# A nanobody against a tryptophan in an acidic loop

A tryptophan flanked by glutamates and aspartates marked this site on a plasmid pRiA4b ORF-3 family protein from Bacteroidota. The binder was a nanobody, numbered here sequentially rather than by an antibody scheme. All structures and binding changes came from computational prediction, and none was measured.

Target sequence: MLLQLKIQIKGITKPPVWRKLLVPDYFTFDRLHQVIQEAFGWQNYHLYQFSPKGFGSYPEIAIIDEEWDEGNTEDAELLILKDILTQTGQKFTYIYDFGDSWTHQIVVEDILDKHVLKAELLEGKGACPPEDCGSTWGYQNVKDVMKDIHHEEHDEMRTWLGLEKGEKWDPNYFDLQAAKKRVAAV

Starting nanobody: QVQLVESVGGLVQPGDSLRLSCAASGPKVRILAMAWFRQVPGKEREFVSHILLNRITKYADSVEGRFTISRDSAKRTVYLQMNTLAPEDTAAYYCAASTSPRGRFTRPEDYDSWGQGTLVTVSS

Computed backbone of the complex, before any changes:
Amino acid sequence: MLLQLKIQIKGITKPPVWRKLLVPDYFTFDRLHQVIQEAFGWQNYHLYQFSPKGFGSYPEIAIIDEEWDEGNTEDAELLILKDILTQTGQKFTYIYDFGDSWTHQIVVEDILDKHVLKAELLEGKGACPPEDCGSTWGYQNVKDVMKDIHHEEHDEMRTWLGLEKGEKWDPNYFDLQAAKKRVAAV
Amino acid sequence: QVQLVESVGGLVQPGDSLRLSCAASGPKVRILAMAWFRQVPGKEREFVSHILLNRITKYADSVEGRFTISRDSAKRTVYLQMNTLAPEDTAAYYCAASTSPRGRFTRPEDYDSWGQGTLVTVSS
Repeated sequence: MLLQLKIQIKGITKPPVWRKLLVPDYFTFDRLHQVIQEAFGWQNYHLYQFSPKGFGSYPEIAIIDEEWDEGNTEDAELLILKDILTQTGQKFTYIYDFGDSWTHQIVVEDILDKHVLKAELLEGKGACPPEDCGSTWGYQNVKDVMKDIHHEEHDEMRTWLGLEKGEKWDPNYFDLQAAKKRVAAV
Repeated sequence: QVQLVESVGGLVQPGDSLRLSCAASGPKVRILAMAWFRQVPGKEREFVSHILLNRITKYADSVEGRFTISRDSAKRTVYLQMNTLAPEDTAAYYCAASTSPRGRFTRPEDYDSWGQGTLVTVSS
């Protein structure tokens, strides 16, 4: 089976930041994590987890170490999507970076009777927040500073973002074709 | 709760190598990150390196390319291989562990268990 997933970062508006994916249901949750990283443009510098409603909800699905864990966490490298994501309309949560707590809502939009070997990015909206920008509050600050060329912090923010002279930064810009290629390579 | 014991450090010459180990003992708990920090008297603890539960590593700029952190889960031990040591690396080295999903694991306040420290001296 093939899962159609909409994955949206909570707490961001104008624009919202989301991606729509087709993912084989035999993928592990760790493989889905890699798909999400490529679909958004995250750098995979931090820990992650999946759970129904975020921290404290069961099951928690993450990387484990059998020598050190008590066994309360499901192994993301073994658990496959079809054992958890079983119904259209089902919601789930993906948290990336336990400092910035980038919380993504996952919605199962459809379950298709198709057999493919790779994930596919269908569409998306909004630029991914810059890595380590300070959660949704920090990202809002980036947007506020960058929309006003006369803002006293504007030039410093351009430097922090790594923008070349004259390069525009647009929170609505999402290079779908580049992201499609990255997702297909997972 | 989790107890951390560092290996004995040492006195070495510039350009030498030294390997530190840190053994974790106590109850079986989920350890999200283990790290090395170092401290020169009169200064705050400085981040050296961490290794996360998913094996992602990070290094301070001052040690990147010279130091390597690694983990042996079966022995509950983390290692710091220090190559091309210089007098500036002289410090007390501390092992740390975190069981809490908070922070990016690069600051002392992100860690809830600490070793007692071990002295590494690089002669000048």

In the starting model, the binder's CDR1 and framework surrounded that tryptophan, target W68. CDR2 lay along target Y45, H46 and L47, while CDR3 reached target F98 and nearby aspartates. Each step edited the incumbent, the best design so far, and was compared with it.

## CDR3 and CDR1 around F98 and L47

Step 1 was R104→L in CDR3, and its predicted binding outlook was negative. The arginine had formed salt bridges with target D97, D100 and D132 and leaned against H46. Leucine touched only target G99, probably leaving that acidic cluster without a polar partner.

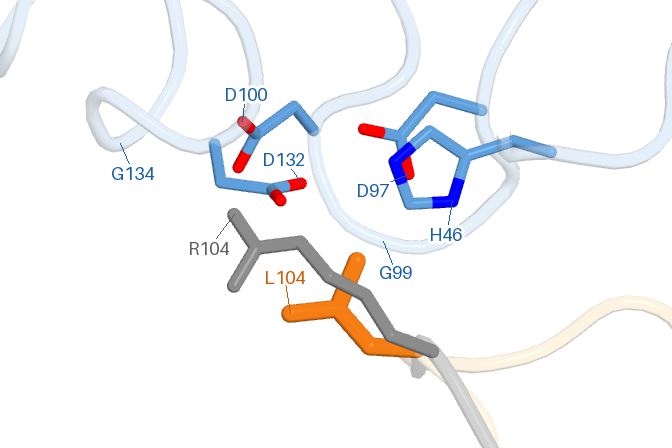
R104→L near target D97, D100 and D132, with the old side chain gray, the new one orange and target residues blue. Dashes in these pictures mark polar contacts in a single prediction; a bond that most other predictions lack is treated as absent in the text.

When step 2 introduced G103→Y in CDR3, the computed verdict was impaired binding. Glycine had made a backbone-to-backbone hydrogen bond with target G99, whereas tyrosine merely rested against it. A side chain may have obstructed the close approach that bond required.

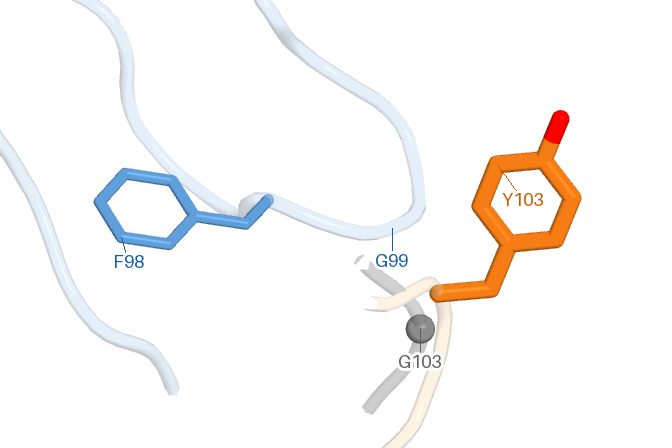
G103→Y beside target F98 and G99.

Were the binder to take on L32→P in CDR1, step 3 predicted, the result would be a large loss of binding. Leucine had nestled against target L47, which proline only grazed. Besides giving up hydrophobic contact, proline lacks a backbone NH and may have distorted the loop.

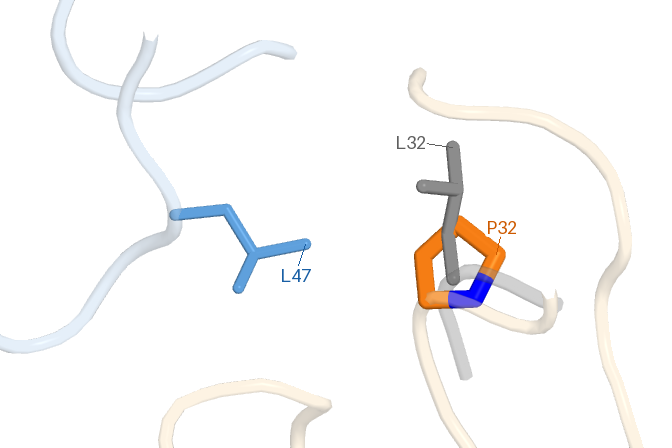
L32→P opposite target L47.

Once P101→K was in CDR3, in step 4, predicted affinity was higher. Lysine kept proline's contacts with target F55 and F98, adding a hydrogen bond to Q49 and a salt bridge to E60. Its hydrocarbon stem and charged tip seemed well matched to aromatic rings bordered by polar groups. This design became the incumbent.

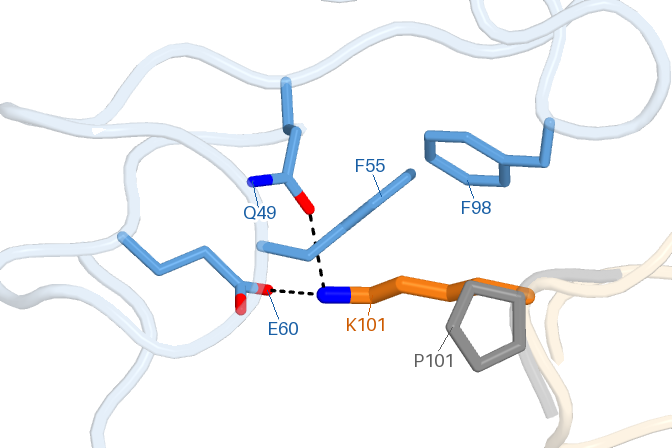
P101→K among target Q49, F55, E60 and F98.

## CDR2 and the surface around L47

Step 5 looked at L53→W with I56→G in CDR2, and the predicted call was sharply reduced binding. Binder L53 had touched target I63 and I64, and binder I56 had touched target N44 and Y45. The variant could not be placed reliably, so added bulk and lost contact remained inseparable explanations.

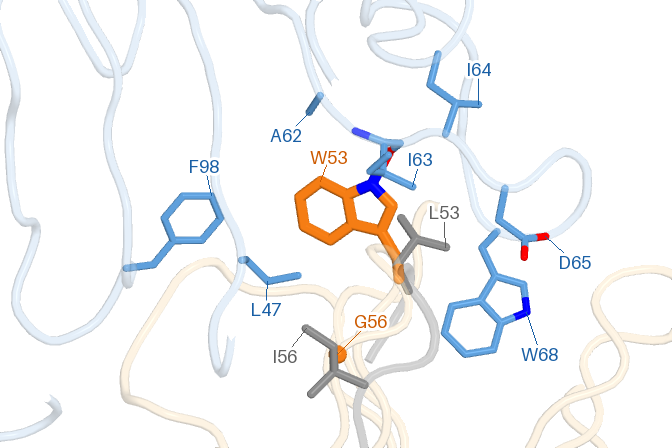
L53→W and I56→G, with target I63, I64, D65 and W68.

For F105→Y in CDR3, step 6, the modelled outlook was positive. Either ring lay against target L47, and the added hydroxyl found no evident target partner. Binder N54 gained a hydrogen bond to the backbone of target H46, but that bond had also appeared in unsuccessful variants, so the contacts explained little. The tyrosine was carried forward.

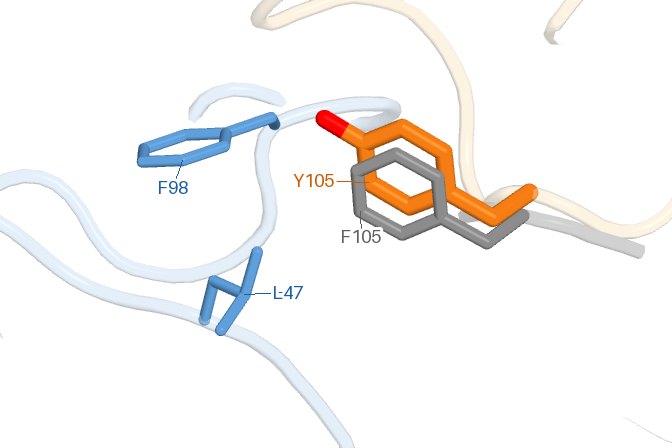
F105→Y near target L47 and F98.

With L53→F introduced in step 7, the predicted verdict was severe impairment. Phenylalanine kept leucine's contacts with target I63 and I64 and also reached D65, W68 and D69. However, binder V29 lost its backbone hydrogen bond with target W68, suggesting that the ring crowded CDR1. Touching more residues need not mean fitting better.

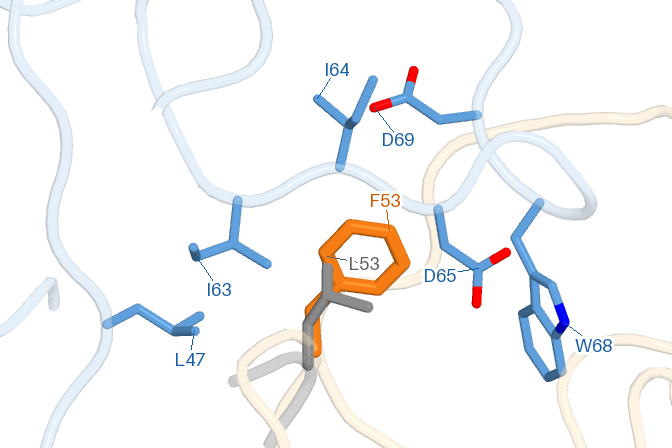
L53→F against target I63, I64, D65, W68 and D69.

Giving the binder L52→I in CDR2, in step 8, brought a large expected loss of binding. Leucine had lain against target H46 and L47; with isoleucine, no dependable arrangement emerged. The two are isomers, but isoleucine branches nearer the backbone, so shape probably mattered as well as hydrophobicity.

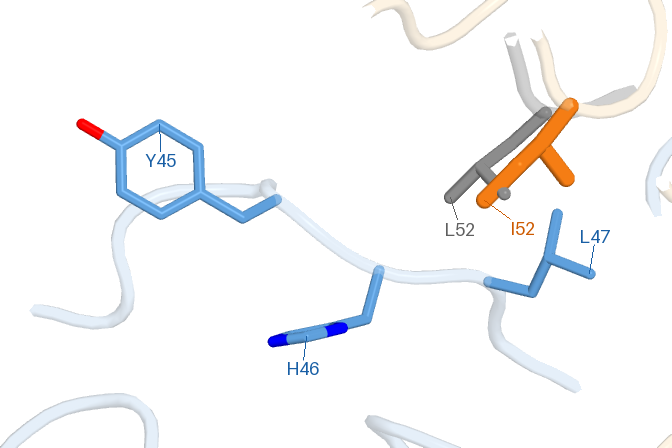
L52→I near target Y45, H46 and L47.

## The aspartate cluster and the neighboring backbone

Once step 9 put S100→D and R104→H into CDR3, computed affinity rose. Binder position 100 had no persistent target contact with either residue. Histidine gave up arginine's salt bridges to target D100 and D132, but stayed against H46, touched G99 and hydrogen-bonded to D97. Unlike the earlier leucine, it offered a polar partner, which may have sufficed. Both edits entered the incumbent, though neither could be credited alone.

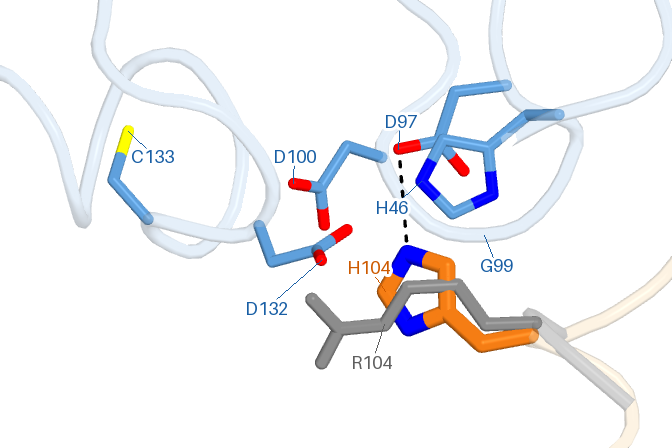
R104→H among target H46, D97, G99, D100 and D132.

Step 10 examined L52→G, and the prediction was weaker binding. Glycine lost leucine's contacts with target H46 and L47, and binder K28 and R30 each lost a hydrogen bond to the acidic loop. The penalty was milder than with isoleucine, perhaps because a gap was easier to tolerate than a misfitting branch.

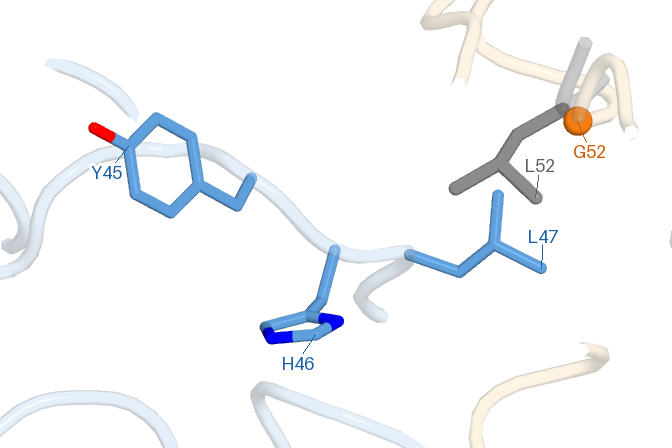
L52→G opposite target Y45, H46 and L47.

Step 11 was G103→I, with a strongly negative predicted outlook. Glycine by then made backbone hydrogen bonds with both target F98 and G99, while the isoleucine variant yielded no trustworthy complex. Together with the tyrosine result, this suggested little room for a bulky side chain.

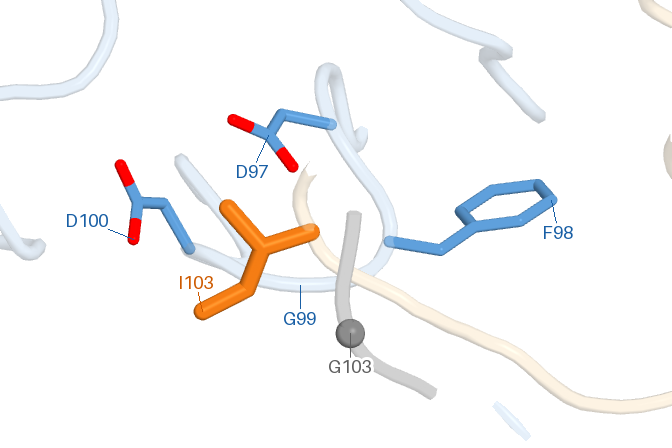
G103→I beside target D97, F98, G99 and D100.

## Polar contacts across the three loops

When step 12 introduced R30→I in CDR1 and K101→I in CDR3, the computed verdict was greatly impaired binding. Arginine had formed a salt bridge with target D69 and a hydrogen bond to the I63 backbone; its replacement only touched D69. At position 101, isoleucine kept target F55 and F98 but lost Q49 and E60. Removing two positive charges from an acidic interface plausibly hurt, though each edit's share was unknown.

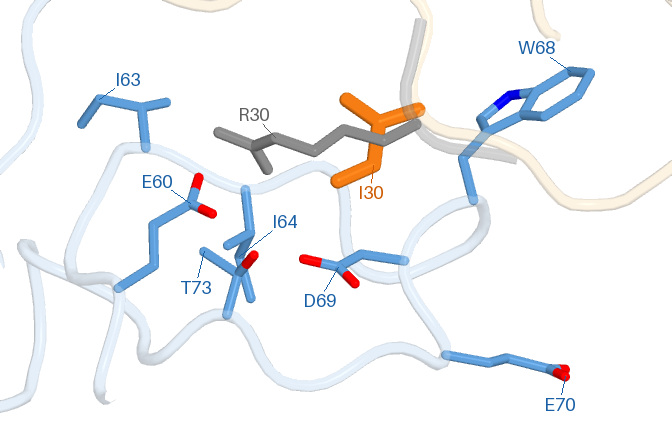
R30→I with target I63, D69, E70 and T73.

Were the binder to adopt both L52→G and N54→Q, step 13 predicted, it would lose binding heavily. Glycine again abandoned target H46 and L47. Glutamine retained asparagine's contacts with target H46, L47 and I63 and added a hydrogen bond to the Y48 backbone. Since L52→G alone had cost less, the longer amide apparently added harm in this setting, for reasons the contacts did not reveal.

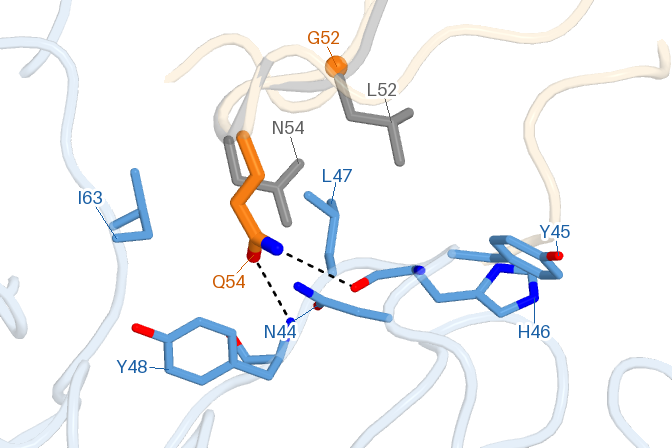
N54→Q and L52→G along target H46, L47, Y48 and I63.

Once N54→V and I56→T were in CDR2, in step 14, predicted affinity was essentially unchanged. Valine still touched target L47 and I63 but lost the hydrogen bond to the H46 backbone. Threonine left target N44 and gained a hydrogen bond to the Y45 backbone. The changes may have offset each other, and the incumbent stayed.

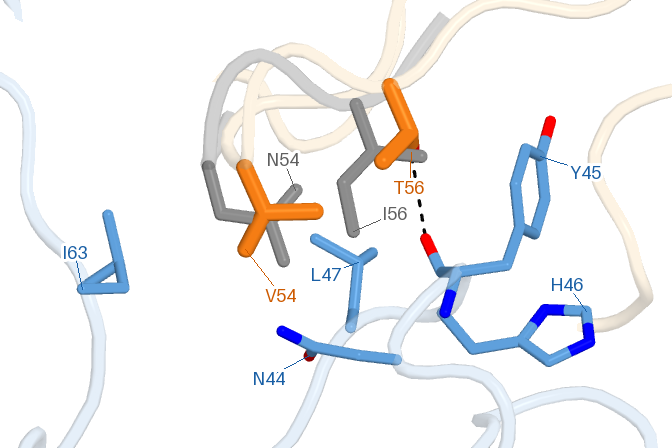
N54→V and I56→T near target Y45, H46, L47 and I63.

Step 15 looked at R30→W, and the predicted call was reduced binding. Tryptophan touched target I64, D69 and T73 and hydrogen-bonded to D69 and, through its backbone, W68. It lost arginine's salt bridge to target D69 and the bonds to I63 and E70. As with isoleucine here, the missing charge was a likely cost.

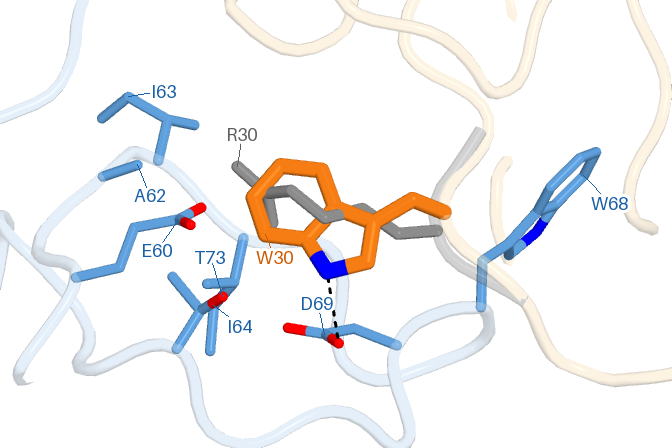
R30→W among target I63, I64, W68, D69 and T73.

For K58→N in CDR2, step 16, the computed outlook was negative. Lysine had made no lasting target contact, asparagine only brushed target Y45, and binder S73 slipped away from target E67. These small shifts offered no clear explanation, although weaker long-range attraction to the acidic target was possible.

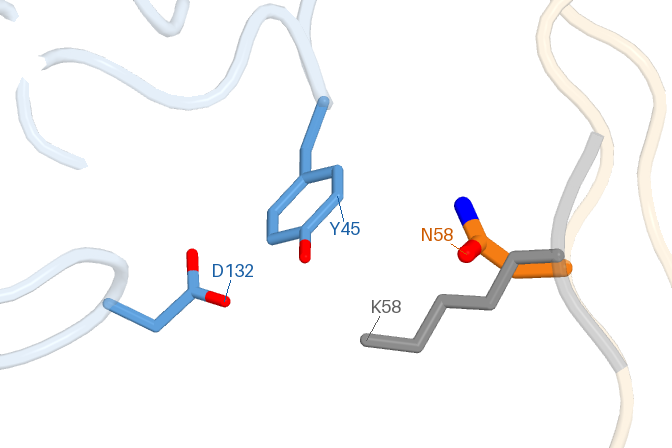
K58→N with target Y45 and D132.

## The whole interface

The best design came from step 9 and carried S100→D, P101→K, R104→H and F105→Y, all in CDR3. It was predicted to bind far better than the starting nanobody, with a confidently modelled interface.

Final nanobody: QVQLVESVGGLVQPGDSLRLSCAASGPKVRILAMAWFRQVPGKEREFVSHILLNRITKYADSVEGRFTISRDSAKRTVYLQMNTLAPEDTAAYYCAASTDKRGHYTRPEDYDSWGQGTLVTVSS

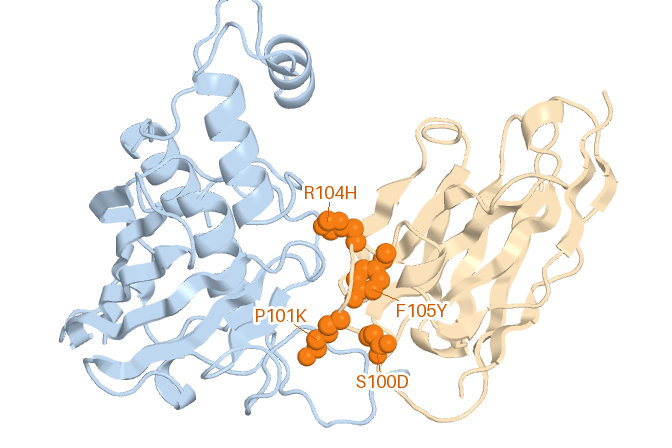
The final complex, with the target pale blue, the binder pale orange and side chains that differ from the start as orange spheres.

The predictions favored positive side chains facing the target's acidic loop: binder R30 at target D69, and binder K101 reaching across target F55 and F98 to Q49 and E60. Binder K28, I31, M34, R71 and R76 enclosed target W68, but were never varied.

Around target L47 and I63, they favored leucine at binder positions 32, 52 and 53, and tyrosine over phenylalanine at 105. Position 103 did best as glycine, pairing with the target backbone. Position 104 suited a polar partner for target D97, with histidine preferred in the company of binder D100. Positions 54 and 56 tolerated valine and threonine together.

The changes to avoid, by these predictions, were proline at binder position 32, isoleucine or glycine at 52, aromatic rings at 53, bulk at 103, leucine at 104, and loss of the positive charge at 30 or 58.